The target is a bacterial glutathione peroxidase, a member of an enzyme family that reduces peroxides.

Target sequence: MERIEGGKERLDKHKGKVVLMVNTASRCGLTPQYEALEKLYREHKDNGFVVLGFPANDFRNQEPGTNEEILEFCRQRFDVTFPLFARISVLGEDAHPLFKRLAAQPEPIGGEPRWNFTKFLVDRQGRVVARFEPGVRPDDERLTSKVEELLATSPTQTSGQGS

The site consists mostly of loops and includes G29, L30, R60, R114, W115, the stretch from P134 to R137, and the helical residue R142.

The starting design is an 84-residue helical minibinder: SRKEEIIEIMLKMAIKFLKKGEADKFNIESVEKEFTDEEDINFAIEILFHIQGIYERKFGKFDNPELLKENYEDIYEELVKEFQ

Its third helix makes most of the contacts, with help from helices 2 and 4. All structures are computed, and every effect on binding is a judgement drawn from a predicted interface rather than a measurement. Edits always refer to binder residues.

## Trial 1: F49Y

With F49Y in helix 3, the binder is predicted to bind worse than the starting design. F49 rests against target R114, W115 and P134. Tyrosine adds only a hydroxyl, but the variant cannot be placed reliably on the target, so there are no new contacts to explain the loss. F49 stays.

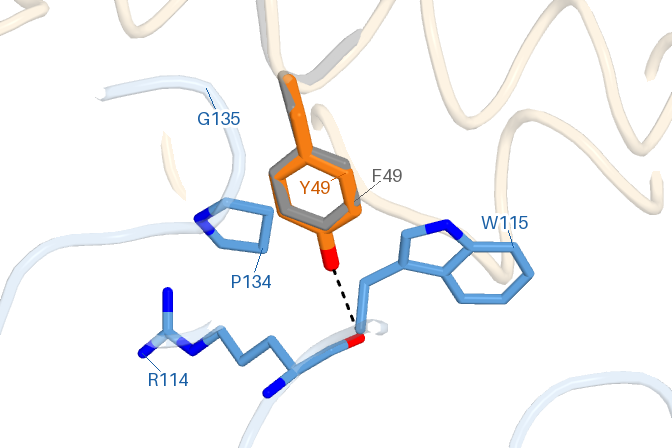
F49Y is shown near target R114, W115, P134 and G135, with the old side chain in gray, the new one in orange and target residues in blue. Here and below, any dashes link polar atoms that lie close in one sampled model; some don't hold up in repeat predictions, and the text doesn't count them.

## Trial 2: E46D

E46D shortens an acidic side chain in helix 3, and the modelled interface improves. Like the glutamate, D46 lies against target G29 and L30, but it also hydrogen bonds to the G29 backbone and to target W115. The shorter chain probably holds the carboxylate at a better distance from these donors. Elsewhere, binder H50 gains contact with L30, and binder R57 is no longer close to the like-charged target R142. The edit is carried forward.

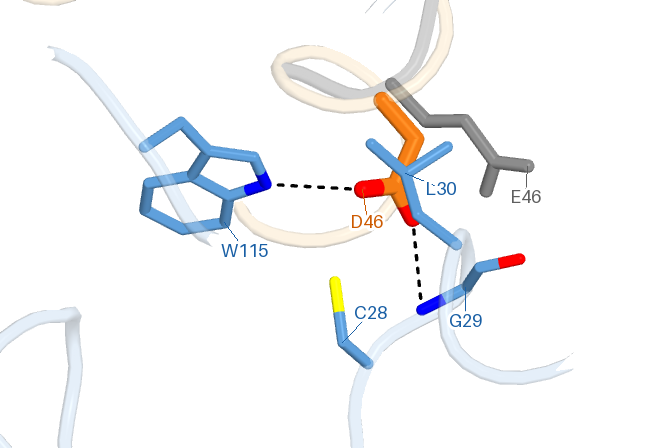
E46D is shown with target C28, G29, L30 and W115.

## Trial 3: G53A and N64D

Combining G53A in helix 3 with N64D in a loop is predicted to boost binding greatly. A53 keeps the glycine's backbone hydrogen bond to target R142 and adds packing against target G135 and V136. Position 64 has no lasting target contact before or after. The new methyl group may fill a small gap and steady the helix, although neither edit is tested alone. Both join the best design so far.

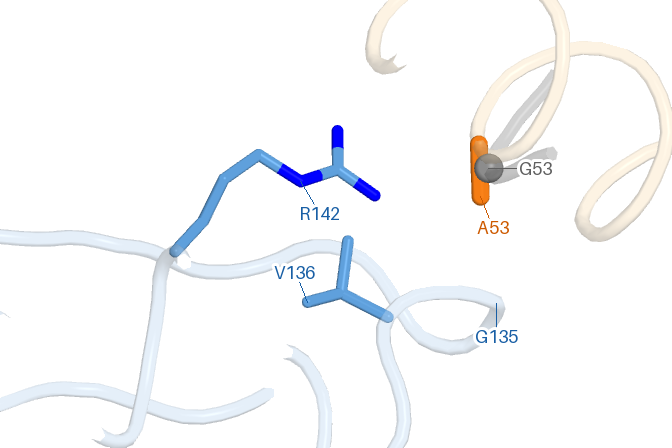
G53A is shown beside target G135, V136 and R142.

## Trial 4: I41Y and F49Y

The helix 3 pair I41Y and F49Y is strongly disfavored by the calculation. Beforehand, I41 leans on target R60, and F49 on the patch around target W115. The variant has no dependable placement, so contacts cannot show what either tyrosine costs. Neither is kept.

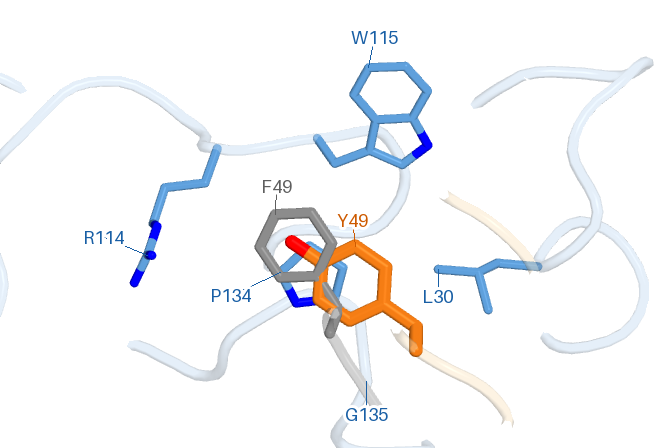
F49Y is shown among target L30, R114, W115, P134 and G135.

## Trial 5: F49Y and E77K

When F49Y comes with E77K in helix 4, the modelled interface deteriorates sharply. Y49 still meets target W115 and P134 but loses the phenylalanine's contact with R114. Neither residue at position 77 steadily touches the target, so any effect of the charge reversal is presumably indirect, perhaps through weaker attraction to this arginine-rich site. Both edits are dropped.

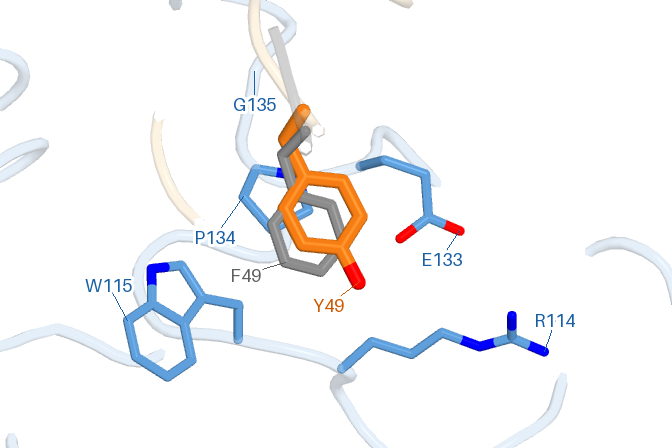
F49Y is shown with target R114, W115, E133, P134 and G135.

## Trial 6: F49Y

F49Y alone, now made in the design carrying D46, A53 and D64, is predicted to diminish binding. Y49 preserves the packing against target R114, W115 and P134 and even hydrogen bonds to the R114 backbone, so the contacts do not explain the decline. Possibly the bond fails to repay the cost of removing water from the hydroxyl. The loss is smaller than in trials 4 and 5, suggesting that I41Y and E77K add penalties there. F49 is retained.

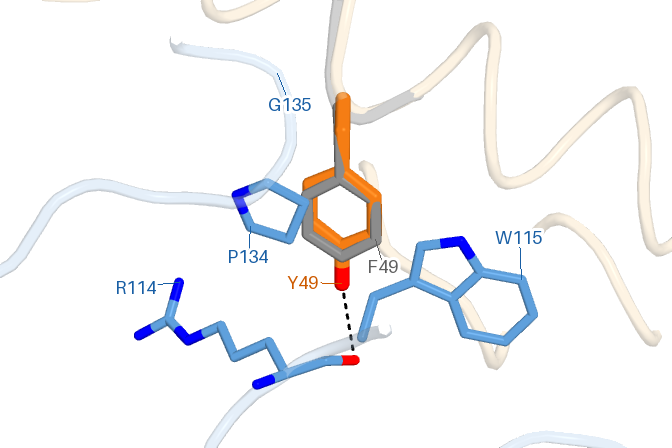
F49Y is shown next to target R114, W115, P134 and G135.

## Trial 7: R57F

The helix 3 variant R57F is predicted to bind far worse. In the best design so far, R57 again lies near target R142, and F57 replaces this apparent repulsion with packing against the same residue. That exchange does not account for the result, though the position may need a polar, well-hydrated side chain. The arginine stays.

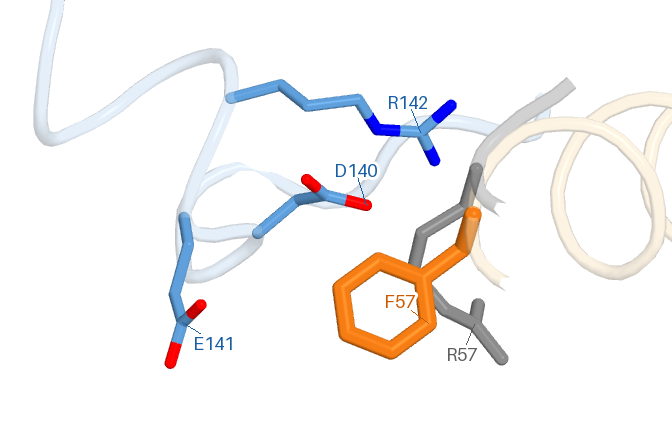
R57F is shown alongside target D140, E141 and R142.

## Trial 8: N42V

N42V, also in helix 3, is predicted to diminish binding greatly. N42 hydrogen bonds to target R60, whereas V42 only packs against R60 and W115, and the binder sits differently on the target. Losing a polar partner for R60 is a plausible cause, but the shift makes a purely local explanation uncertain. The edit is discarded.

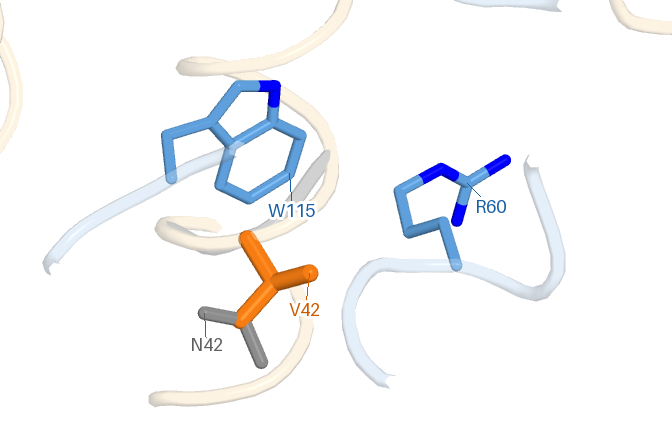
N42V is shown with target R60 and W115, the old binder superimposed on the new pose.

## Trial 9: H50V

The calculation strongly favors H50V in helix 3. H50 presses against target L30, while the smaller valine only grazes L30 and G135, so added contact does not explain the gain. Removing a bulky, polar ring beside the leucine may let neighboring residues settle more comfortably. V50 enters the best design so far, alongside D46, A53 and D64.

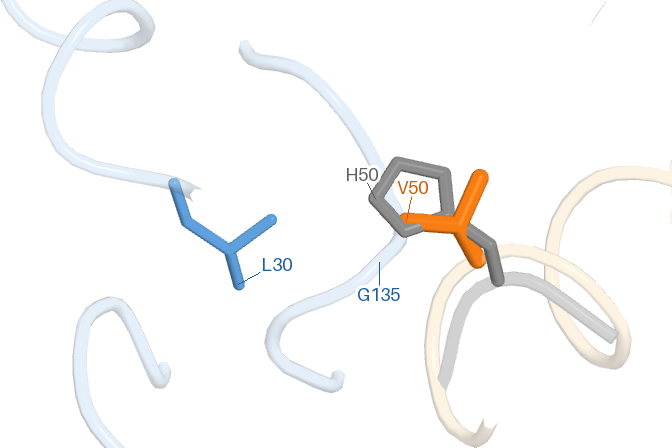
H50V is shown near target L30 and G135.

## Trial 10: N42D

N42D leaves predicted binding about the same. The hydrogen bond to target R60 becomes a salt bridge, and D42 also hydrogen bonds to target Q62. Taken with N42V, this suggests that a small polar partner for R60 matters more than its charge. N42 remains.

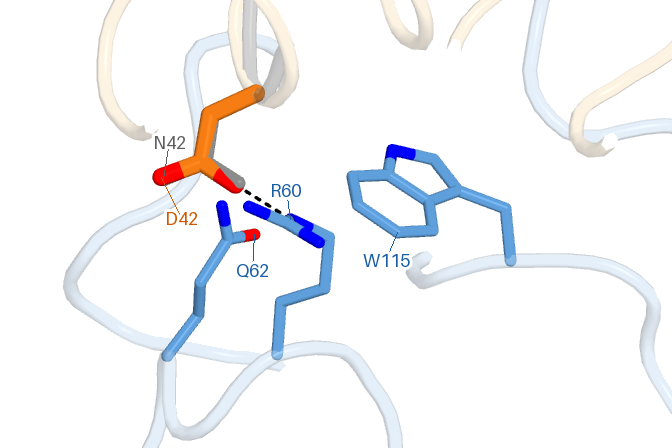
N42D is shown with target R60, Q62 and W115.

## Trial 11: D46Q

With D46Q, the modelled interface deteriorates markedly. Q46 still lies against target G29 and L30 and hydrogen bonds to the backbone of both, but the bond to target W115 and the negative charge are gone. Since glutamate also fares worse than aspartate, the position seems to suit a short acid that can bridge G29 and W115. D46 is kept.

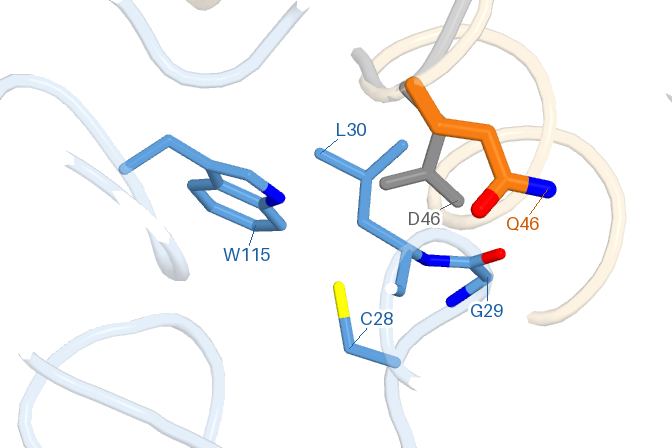
D46Q is shown beside target C28, G29, L30 and W115.

## Trial 12: E82D

E82D in helix 4 is neither favored nor disfavored by the calculation. E82 forms a salt bridge with target R137, whereas the shorter aspartate makes no persistent target contact. The bridge therefore appears to contribute little, as is common for ion pairs exposed to water. The design keeps E82.

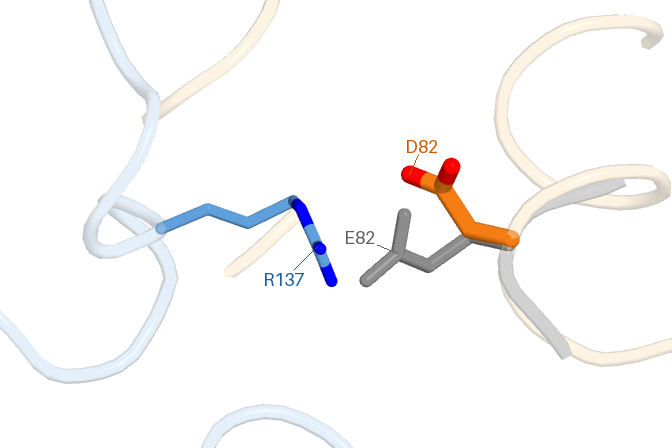
E82D is shown with target R137.

## Trial 13: E56G and R57K

A binder with E56G and R57K in helix 3 is predicted to bind about as well as the best design so far. Position 56 only brushes target R142 in either form. K57 trades the arginine's proximity to R142 for a salt bridge with target E141. Any benefit might be offset by glycine's tendency to loosen helices, or both edits may be neutral. Neither is adopted.

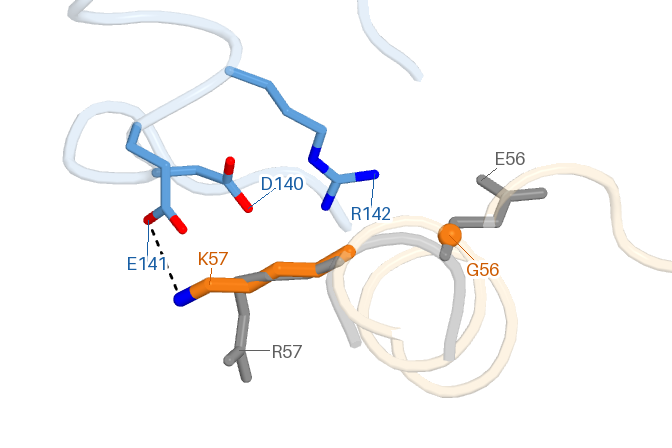
R57K and E56G are shown near target D140, E141 and R142.

## Trial 14: E38K and F49Y

Together, the helix 3 edits E38K and F49Y are disfavored by the calculation. The salt bridge from E38 to target R60 is lost, and the lysine scarcely reaches that residue. Y49 packs and hydrogen bonds as in trial 6. F49Y alone is also disfavored in earlier designs, so the loss cannot be assigned to the charge reversal. Both edits are set aside.

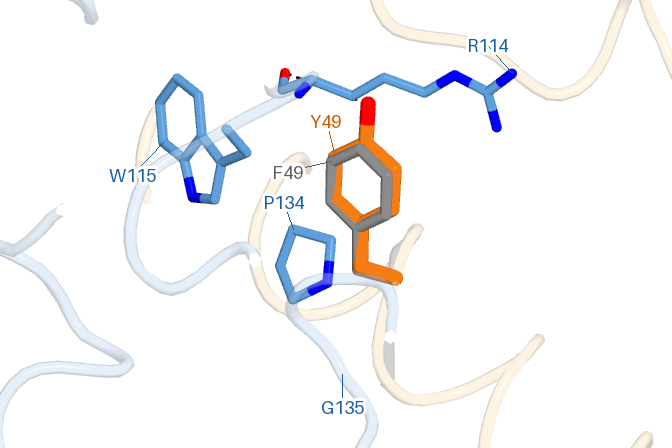
F49Y is shown against target R114, W115, P134 and G135.

## Trial 15: E38D and Y76F

The modelled interface is about as good after E38D in helix 3 and Y76F in helix 4. D38 maintains the salt bridge with target R60, and position 76 has no consistent target contact with either ring. These conservative edits preserve the existing chemistry, and neither is carried forward.

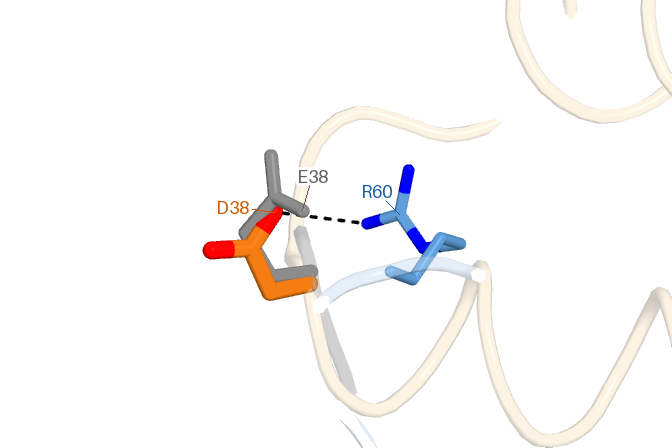
E38D is shown beside target R60.

## Trial 16: E38Y and F83Y

E38Y, paired with F83Y in helix 4, makes little difference to predicted binding. In place of the salt bridge, Y38 packs against target R60 and forms backbone-mediated hydrogen bonds with it. F83 rests on target G29 and L30, which Y83 only skims. Position 38 may not need a charge, although opposing effects of the two edits could cancel. The best design so far is unchanged.

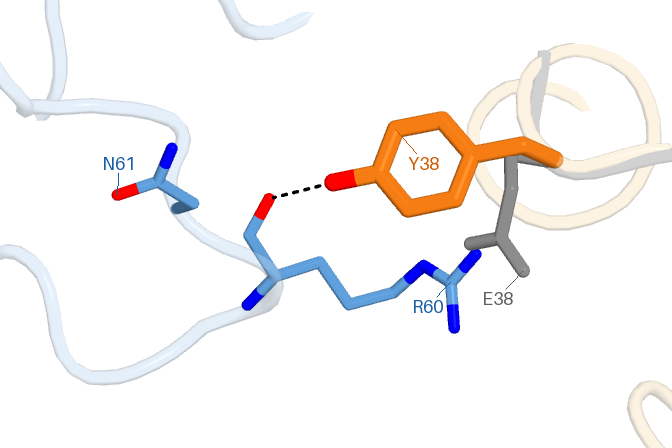
E38Y is shown with target R60 and N61.

## The final design

The overall best design comes from trial 9. It carries E46D, H50V, G53A and N64D and is predicted to bind far better than the start, with a confidently modelled interface.

Final sequence: SRKEEIIEIMLKMAIKFLKKGEADKFNIESVEKEFTDEEDINFAIDILFVIQAIYERKFGKFDDPELLKENYEDIYEELVKEFQ

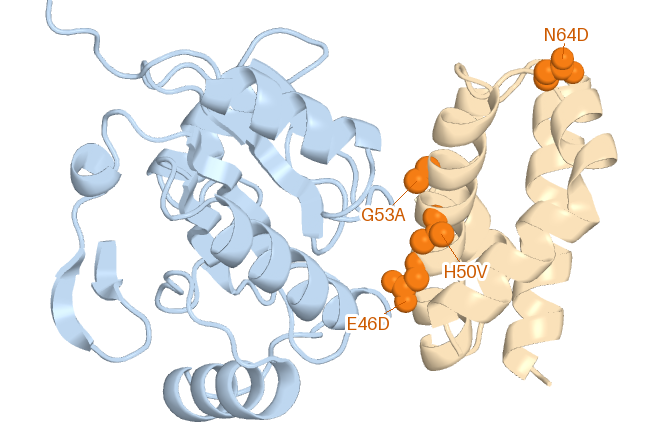
The whole final complex is shown with the target in pale blue, the binder in pale orange and the side chains that differ from the start as orange spheres.

## What the target wants from a binder

The predictions favor an interface carried by helix 3, with compact side chains around a phenylalanine. At binder position 46 they prefer aspartate, which links the target's G29 backbone and W115. At 49 they prefer phenylalanine against target R114, W115 and P134, and at 50, valine over histidine beside target L30. Alanine at 53 fits against target G135 and V136, though its benefit is seen only together with N64D.

Binder E32, E38, I41 and N42 surround target R60. Here the calculation favors a small polar residue at 42, either asparagine or aspartate, while 38 tolerates aspartate or tyrosine in the pairs tried. In helix 4, F83 adds packing against target G29 and L30, and the salt bridge from E82 to target R137 appears dispensable.

The predictions argue against tyrosine at 49, the longer glutamate or glutamine at 46, valine at 42 and phenylalanine at 57, where a long basic side chain is accepted. I41Y and E77K are also suspect, though each is tried only with F49Y. Across this site, side-chain size and fit appear to be better guides to predicted binding than an extra hydrogen bond or salt bridge.